Student: The target is the hemerythrin-like domain-containing protein from Agaricomycetes, possibly one domain of it.
Target sequence: MSRIVSTIRSLAQRPYFSNLFSSSRATKRPQSPTNSITTMSTSAMEERRWNRLSEHMNQFHEHFKREFNELYDLADGSFNKRGMNLRLYLRKADDLCRFLTNHHTIEERHVFPLLGKRMPEFRANKEHIKSHQGIHDGLDKLTALLEKWKADPKEYSPEDMRACLDSWREVLFIHLDAEVRDLGGENLKKYWTLKEVERFPF
Starting nanobody, the first working design: QVKLEESGGGLVQAGGSLRLSCAASGRTELINAVGWFRQTPGKERELVAAIDFEIGLIHYADSVKGRFTISRDNAKSTVYLQMNSLKPEDTAVYYCAAKLFLGPYNYWGPGTQVTVSS

Here is the predicted structure of the unmutated complex.
């Protein structure tokens, strides 16, 4: 159910954690009274600001990995043991295809072109764009199978589902991790000021 | 670029229900999440509920869990807040806000008044 209620405030009094909706009230905070403490606190806060993009991206990417692995593990019909019929299983797979496609479309249209102005990793002929091409090919194959099985559920094949997923798993997982690494604050510092990073329109 | 407009506010008796709508227009393909916030005079806005468009995660403030439901019309750029079992302390101006892919909540509607009478 997309309406899962979650309560995270009491867990750790975390200033910036979390979940995609944690209001990261990681705005500037008045801090400690001493210069030494203020310097350490300011440096730690600044490092969190530098890592905002990669941490947020990682939340999306970890979700995609979990959904992908679940589809693979349940493909043999064991989704029935989880209370899903085939129709629900196929809808879950279709949701992953739509979400991942939209995610990468936004990156290609709005994120990579801006970052690529200074960062070689995000330019059109580089690793991230090539990985996206492989992932789009995998998504096209999966989407075609899902359309086939929604039209004729009796043709569902656990073997074809797993073969499809296996054909692009490595490209996806390596890319998801590499992108988060390349968005890390240590890498961003090489190319941008913190003020510039905080003004990105994405 | 992104414009938000709330509707559905009004006056209701305690225990009643209202449904708020947040319609988005403009470059809506960039919206990654919508949150409902509320504000009483003299206080800061507080997050009430939020829905992420990318993976569908939903968050509720403790004060509204079990009474409020956020949902999205996938075919339209519209997010709803169903408010049941309303209490006088739910009286506030309710705002919808949107954030882009990796950004903070930078886009806000003008707000709609909800008044819950005893």
């Amino acid at each position: 159910m997309s309406r899962i209620v979650s309560t995270i405030r009491s867990l750790a009094q975390r200033p910036y954690f979390s979940n995609l909706f944690s209001s990261s009230r990681a705005t500037k905070r008045p801090q400690s009274p001493t210069n030494s403490i203020t310097t350490m606190s300011t440096s730690a806060m600044e490092e969190r600001r530098w890592n905002r993009l990669s941490e947020h991206m990682n939340q999306f990417h970890e979700h995609f990995k979990r959904e992908f692995n679940e589809l693979y593990d349940l493909a043999d019909g064991s989704f029935n043991k989880r209370g899903m019929n085939l129709r629900l299983y196929l809808r879950k797979a279709d949701d992953l295809c739509r979400f991942l496609t939209n995610h990468h479309t936004i990156e290609e249209r709005h994120v990579f072109p801006l970052l690529g102005k200074r960062m070689p990793e995000f330019r059109a002929n580089k690793e991230h764009i090539k990985s996206h091409q492989g992932i789009h090919d995998g998504l096209d194959k999966l989407t075609a199978l899902l359309e086939k099985w929604k039209a004729d559920p009796k043709e569902y094949s656990p073997e074809d589902m797993r073969a499809c997923l296996d054909s692009w798993r490595e490209v996806l997982f390596i890319h998801l991790d590499a992108e988060v690494r390349d968005l890390g604050g240590e890498n961003l510092k090489k190319y941008w000021t913190l003020k510039e990073v905080e003004r990105f329109p994405f | 670029q992104v414009k938000l407009e709330e509707s559905g506010g009004g006056l209701v008796q305690a225990g009643g229900s209202l449904r708020l709508s947040c319609a988005a227009s403009g470059r809506t393909e960039l919206i990654n999440a919508v949150g409902w916030f509320r504000q009483t005079p003299g206080k800061e806005r507080e997050l009430v509920a939020a829905i992420d468009f990318e993976i569908g995660l939903i968050h509720y403030a403790d004060s509204v869990k079990g009474r409020f439901t956020i949902s999205r019309d996938n075919a339209k750029s519209t997010v709803y807040l169903q408010m049941n079992s309303l209490k006088p302390e739910d009286t506030a101006v309710y705002y919808c806000a949107a954030k882009l892919f990796l950004g903070p909540y930078n886009y806000w509607g003008p707000g709609t008044q909800v008044t819950v009478s005893s």
Numbering is sequential along each chain. How far should I trust the verdicts?

Tutor: As predictions only: the structures are computed, and so is every call on whether a mutation strengthens, weakens or preserves binding.

Student: Start with N32Q, in CDR1. The binder's N32 only grazes the target's F60. Should N32Q be avoided?

Tutor: Yes, in this background: binding is predicted to drop, so the working design stays as it is. The model finds no trustworthy placement for Q32. Asparagine and glutamine share the same amide chemistry and differ by one carbon in length, so the contacts don't explain the loss.

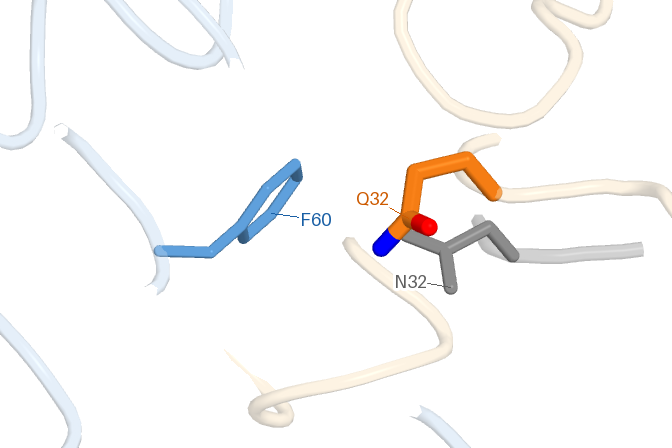
Close-up of N32Q, with the old side chain in gray, the new one in orange and the target's F60 in blue. In every panel, a dashed line is a polar contact in that particular model; the text counts only contacts that most of the models share.

Student: Next, F101Y in CDR3. F101 sits among the target's M57, F60, H103, I106, E107 and V111, mostly nonpolar helix residues. Is binding to the target enhanced by the F101Y mutant?

Tutor: No, it is predicted to be diminished, and F101 stays. Y101 can't be placed with confidence, so no new contacts can be read. Tyrosine keeps the aromatic ring but adds a hydroxyl, and the likely problem is that this polar group is poorly matched to such greasy surroundings.

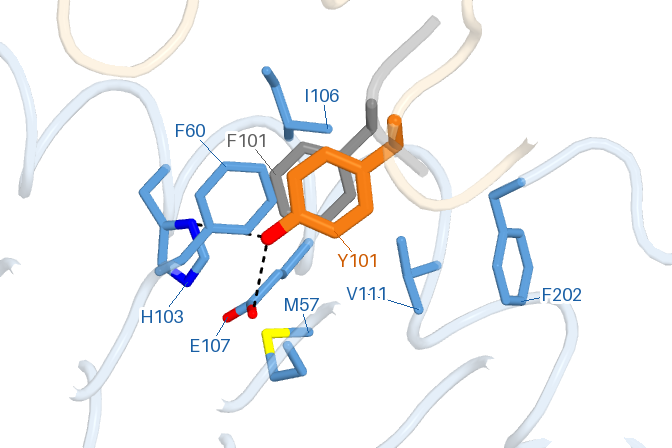
Close-up of F101Y beside the target's M57, F60, H103, I106, E107, V111 and F202.

Student: One residue along is L102. Its side chain lies against the target's L53, H56, M57, F60 and F202, and its backbone hydrogen-bonds to R52. Classify the effect of L102N on interface affinity: enhancing, neutral, or detrimental?

Tutor: Detrimental, and by a large margin in the predictions. The working design keeps L102. The model gives no reliable position for N102. Asparagine is smaller and polar, so it probably can't replace the nonpolar contact that leucine makes with this cluster.

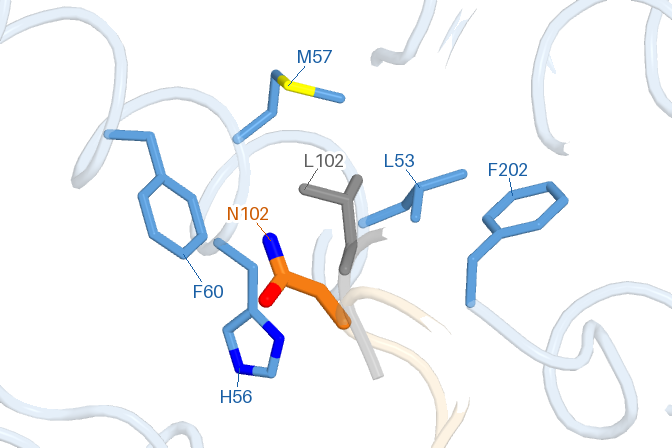
Close-up of L102N beside the target's L53, H56, M57, F60 and F202.

Student: Now a double mutant, I51P/F101P. I51, in CDR2, just brushes the target's F21, while F101 fills the site we've already discussed. Can I order I51P/F101P without worrying about losing binding?

Tutor: No, the computed binding falls, and neither proline is carried forward. Neither can be positioned with confidence. Losing the aromatic ring at 101 may well contribute, but the two mutations were made together, so the damage can't be divided between them.

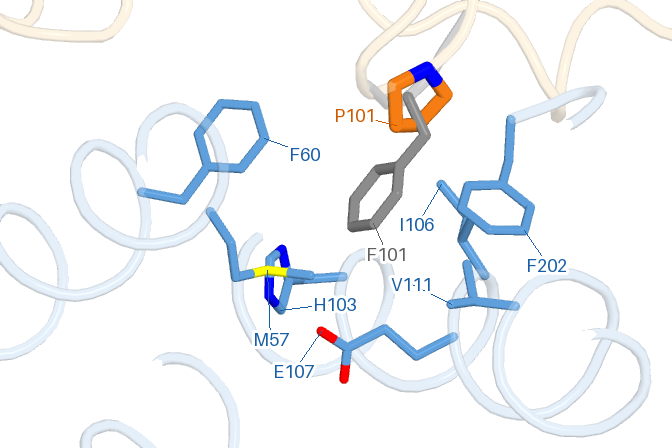
Close-up of F101P, laid onto the earlier design's pose, beside the target's M57, F60, H103, I106, E107, V111 and F202.

Student: Another pair: H59N/L102I. H59, in CDR2, rests on the target's F21, and L102 has the contacts you described. Should H59N/L102I be avoided?

Tutor: Not necessarily; it's predicted to be about neutral. With no gain, the working design is unchanged. I102 keeps all of leucine's side-chain neighbors, and its backbone now hydrogen-bonds to H56 and to the backbone of F202 instead of to R52. N59 has no lasting contact. The pose also shifts: L100 gains the target's P201, while A50, D52 and L57 all come away from F21. Isoleucine is as nonpolar as leucine, which probably helps it hold the same cluster.

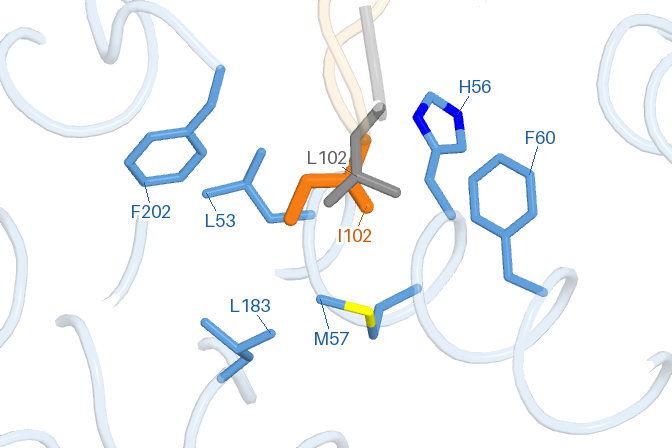
Close-up of L102I beside the target's L53, H56, M57, F60, L183 and F202.

Student: Back to CDR2 with I55L. I55 lies against the target's L20 and H63. Is binding to the target enhanced by the I55L mutant?

Tutor: Yes, it is predicted to be enhanced, so I55L joins the working design. L55 now meets F60, H63 and F64, two of them phenylalanines. Both side chains are equally greasy, so the gain more likely comes from leucine's different shape, which lets it reach those rings.

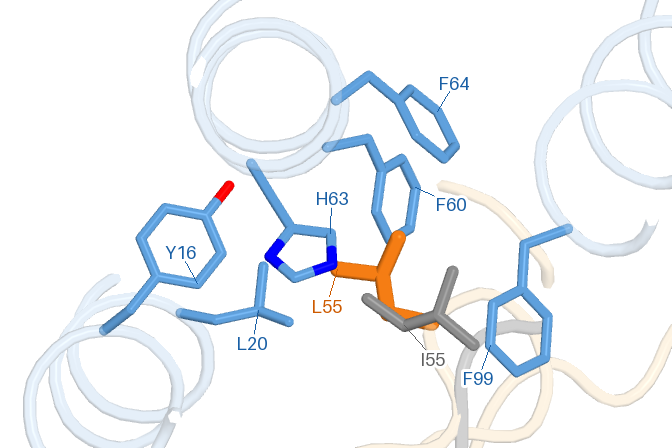
Close-up of I55L, with the old binder laid onto the new pose, beside the target's Y16, L20, F60, H63, F64 and F99.

Student: With L55 in place, the next mutant is N32Q/D52N. N32 still only grazes F60, and D52, in CDR2, lies on the target's F21. Classify the effect of N32Q/D52N on interface affinity: enhancing, neutral, or detrimental?

Tutor: Enhancing, by prediction, and both mutations are carried forward. Q32 now rests on F60, while N52 only skims it. Swapping aspartate for asparagine removes a negative charge near aromatic rings, which may help. Still, N32Q alone looked harmful before I55L was present, and D52N hasn't been tested alone, so the gain belongs to the pair in this background.

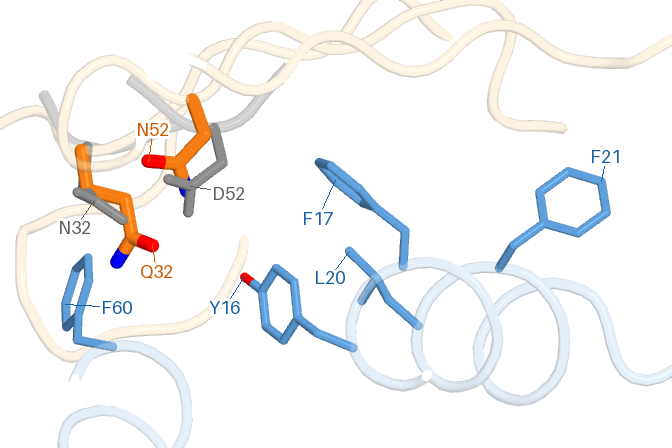
Close-up of N32Q/D52N beside the target's Y16, F17, L20, F21 and F60.

Student: What about L57R, also in CDR2? L57 currently packs against the target's F17. Can I order L57R without worrying about losing binding?

Tutor: No, binding is expected to drop, so L57 stays. R57 manages only a glancing contact with the target's E67. The pose shifts as well, and L55 loses F64. The charges of arginine and glutamate are opposite, but so slight a contact probably doesn't repay the lost nonpolar packing.

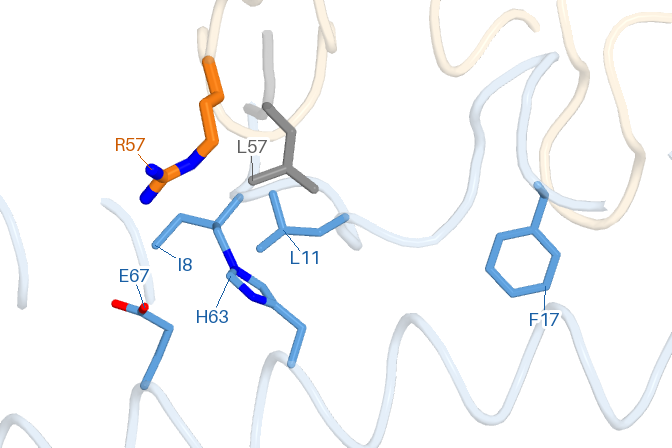
Close-up of L57R beside the target's I8, L11, F17, H63 and E67.

Student: Its neighbor I58 touches the target's I8. Should I58L be avoided?

Tutor: Not necessarily; the prediction is close to neutral, and the working design keeps I58. L58 gives up I8 for a light touch on F21. One nonpolar side chain replaces another, and this contact looks too small to matter much.

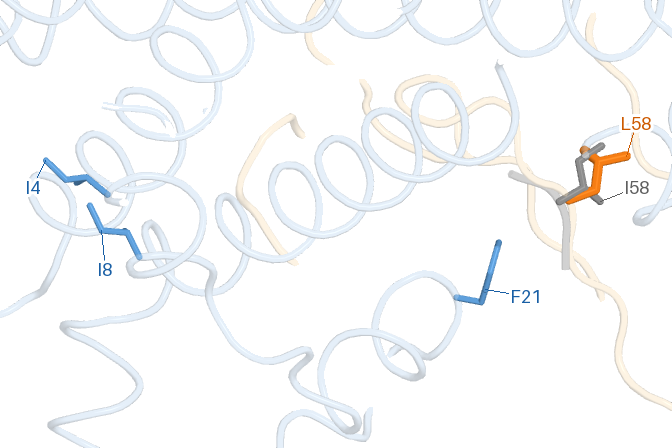
Close-up of I58L beside the target's I4, I8 and F21.

Student: E54 is a charged CDR2 residue lying against the target's F60. Is binding to the target enhanced by the E54L mutant?

Tutor: Yes, and the predicted gain is large. E54L enters the working design. L54 keeps F60 and adds I106, although the binder's E29 lets go of the target's H110. The likely reason is polarity: leucine suits a phenylalanine and an isoleucine far better than a negatively charged side chain does.

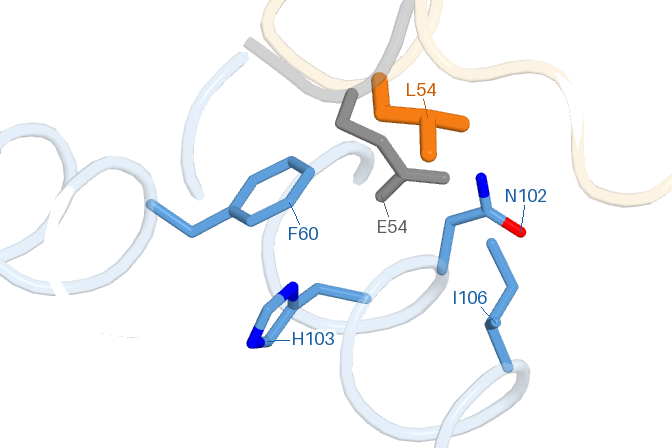
Close-up of E54L beside the target's F60, N102, H103 and I106.

Student: Position 58 again, this time with a charge. I58 now lies against the target's V5. Classify the effect of I58R on interface affinity: enhancing, neutral, or detrimental?

Tutor: Neutral, as far as the model can tell, so I58 remains. R58 loses V5 and lightly touches F17 and F21. Since leucine was also about neutral here, this position seems to sit where side-chain chemistry counts for little.

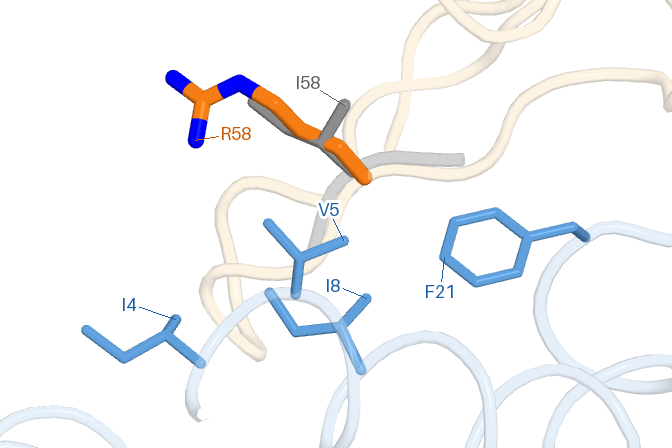
Close-up of I58R beside the target's I4, V5, I8 and F21.

Student: Now two CDR3 changes, G103S/Y105N. G103 makes light contact with the target's R52, H56 and F202, and Y105 rests on S23 in a target loop. Can I order G103S/Y105N without worrying about losing binding?

Tutor: No, the model expects a severe loss, and both original residues stay. S103 keeps the same light contacts, but N105 has no steady partner. The pose moves too: E29 regains H110, Q32 hydrogen-bonds to Y16 and F37 reaches F21, but L47 and L57 leave F21 and L55 leaves L20. Losing tyrosine's large aromatic side chain may matter, though the pair can't tell us which mutation does the harm.

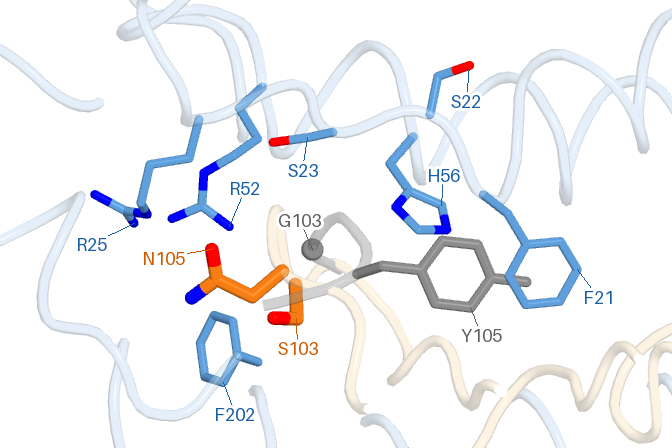
Close-up of G103S/Y105N beside the target's F21, S22, S23, R25, R52, H56 and F202.

Student: Next, N52D/L54G in CDR2. N52 now packs on F21, and L54 on F60 and I106. Should N52D/L54G be avoided?

Tutor: Yes, binding is predicted to drop, and N52 and L54 are kept. D52 still packs on F21, while G54 merely brushes F60, F64 and F99. Glycine has no side chain to fill leucine's place, a plausible cause, but the returning charge at 52 could contribute too.

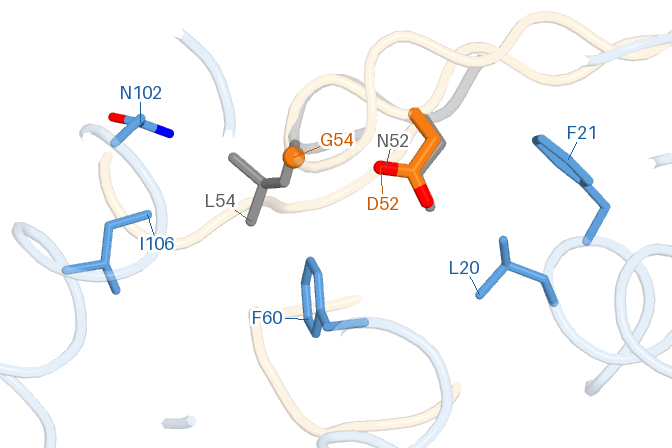
Close-up of N52D/L54G beside the target's L20, F21, F60, N102 and I106.

Student: H59 still lies on the target's F21. Is binding to the target enhanced by the H59A mutant?

Tutor: No, it is essentially unaltered in the predictions, so the working design keeps H59. A59 still packs on F21. That small nonpolar contact is apparently enough, and histidine's ring seems to add little.

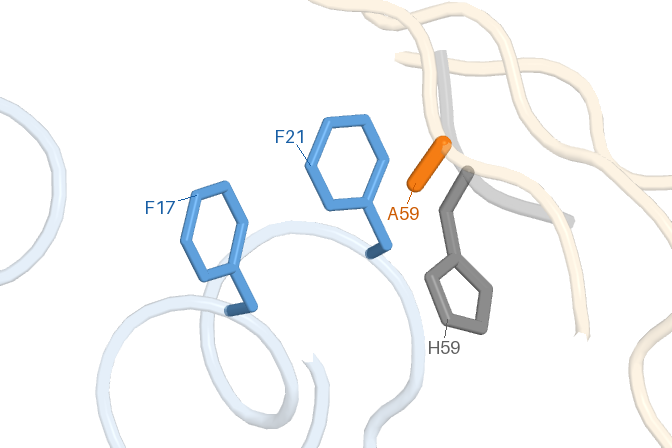
Close-up of H59A beside the target's F17 and F21.

Student: L55 now contacts the target's L20, F60, H63 and F64. Classify the effect of L55H on interface affinity: enhancing, neutral, or detrimental?

Tutor: Detrimental, with a large predicted loss, so L55 stays. H55 holds L20 and picks up F99, but gives up F60, H63 and F64. Elsewhere, G103 gains a backbone-to-backbone hydrogen bond with F202 and P104 packs on R52, while L47 leaves F21. Histidine is more polar than leucine and probably a poor match for this greasy patch, and the new contacts don't make up for it.

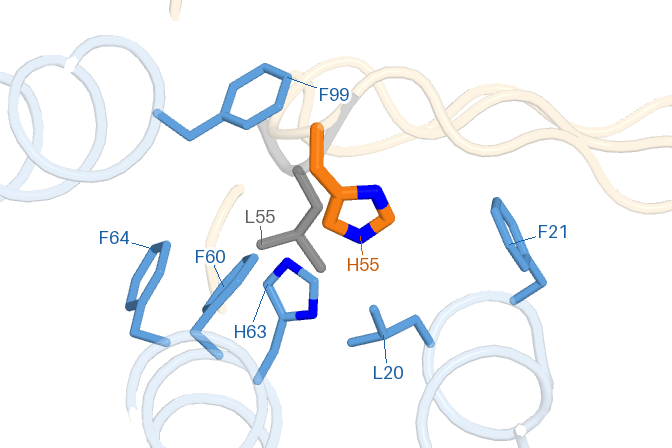
Close-up of L55H beside the target's L20, F21, F60, H63, F64 and F99.

Student: Y105, the residue on the target's S23, comes up alone this time. Can I order Y105D without worrying about losing binding?

Tutor: No, binding likely drops according to the model, and Y105 is retained. D105 finds no stable contact. The pose shifts: E29 gains H110, F37 gains F21 and A50 trades F21 for F17, while L47 leaves F21 and L55 leaves L20. A smaller, charged side chain seems unable to do tyrosine's job.

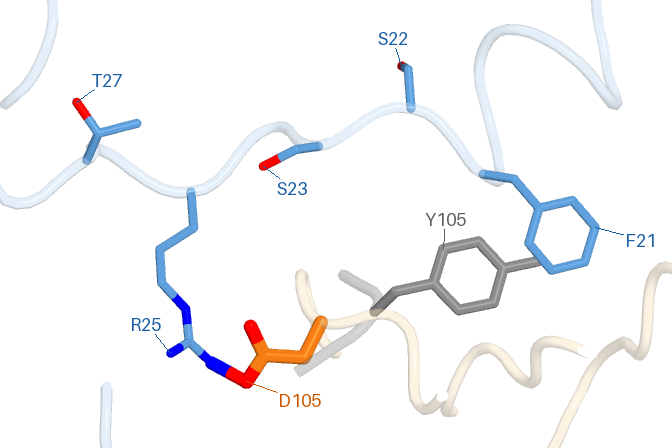
Close-up of Y105D beside the target's F21, S22, S23, R25 and T27.

Student: One more pair, F53Q/L102Y. F53, in CDR2, barely reaches the target's F99. L102 still packs on L53, H56, M57, F60 and F202, with its backbone bonded to R52. Should F53Q/L102Y be avoided?

Tutor: Yes, the predicted drop is large, and neither mutation is adopted. Neither new residue gets a dependable placement. Tyrosine is bulkier than leucine and carries a hydroxyl, so it may not fit that cluster, but F53Q came with it and the blame can't be assigned.

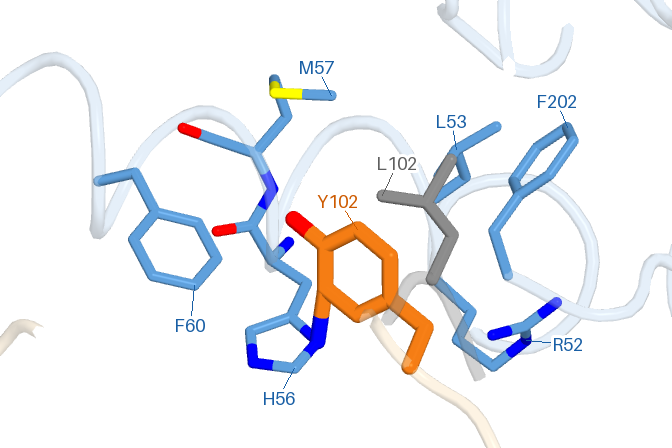
Close-up of L102Y beside the target's R52, L53, H56, M57, F60 and F202.

Student: Which design comes out on top?

Tutor: The working design as it now stands, with N32Q, D52N, E54L and I55L. It is predicted to bind far better than the starting nanobody, and its modelled interface is confident.
Final design: QVKLEESGGGLVQAGGSLRLSCAASGRTELIQAVGWFRQTPGKERELVAAINFLLGLIHYADSVKGRFTISRDNAKSTVYLQMNSLKPEDTAVYYCAAKLFLGPYNYWGPGTQVTVSS

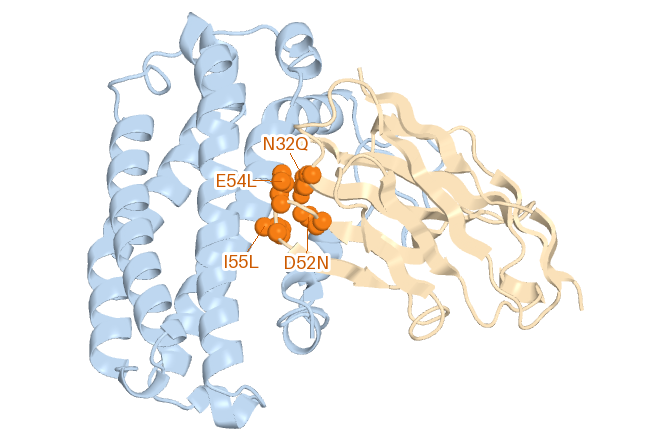
The whole final complex, with the target in pale blue, the binder in pale orange and the side chains that differ from the start as orange spheres.

Student: So what does this target want from a binder?

Tutor: The predictions favor a greasy surface set against the target's helices. F101 and L102 in CDR3 carry much of it. At 101, phenylalanine is favored: even tyrosine, which adds only a hydroxyl, is predicted to cost binding. At 102, a mid-sized aliphatic side chain fits best. Leucine works, isoleucine was tolerated alongside H59N, and asparagine was strongly disfavored.

Student: And CDR2?

Tutor: Leucine is favored at 54, 55 and 57. Position 54 faces F60 and I106, where replacing glutamate gave a large predicted gain. Position 55 meets L20, F60, H63 and F64, where leucine beat isoleucine and histidine did badly. Position 57 lies near F17, F21 and H63, and arginine was a poor substitute. Asparagine at 52 looks preferable to aspartate, but that mutation always came with another. The same caution applies to glutamine at 32, which scored poorly alone and well with D52N once L55 was there.

Student: Where is there freedom, and what should I avoid?

Tutor: Positions 58 and 59 look forgiving, so they are reasonable places to adjust other properties. Keep tyrosine at 105 by the S23 loop, since aspartate there was predicted to weaken binding. G103 is best left alone until it is tested by itself. Above all, avoid putting charged or strongly polar side chains against the phenylalanine-rich helices, and don't assume that a new contact elsewhere will pay for lost nonpolar packing.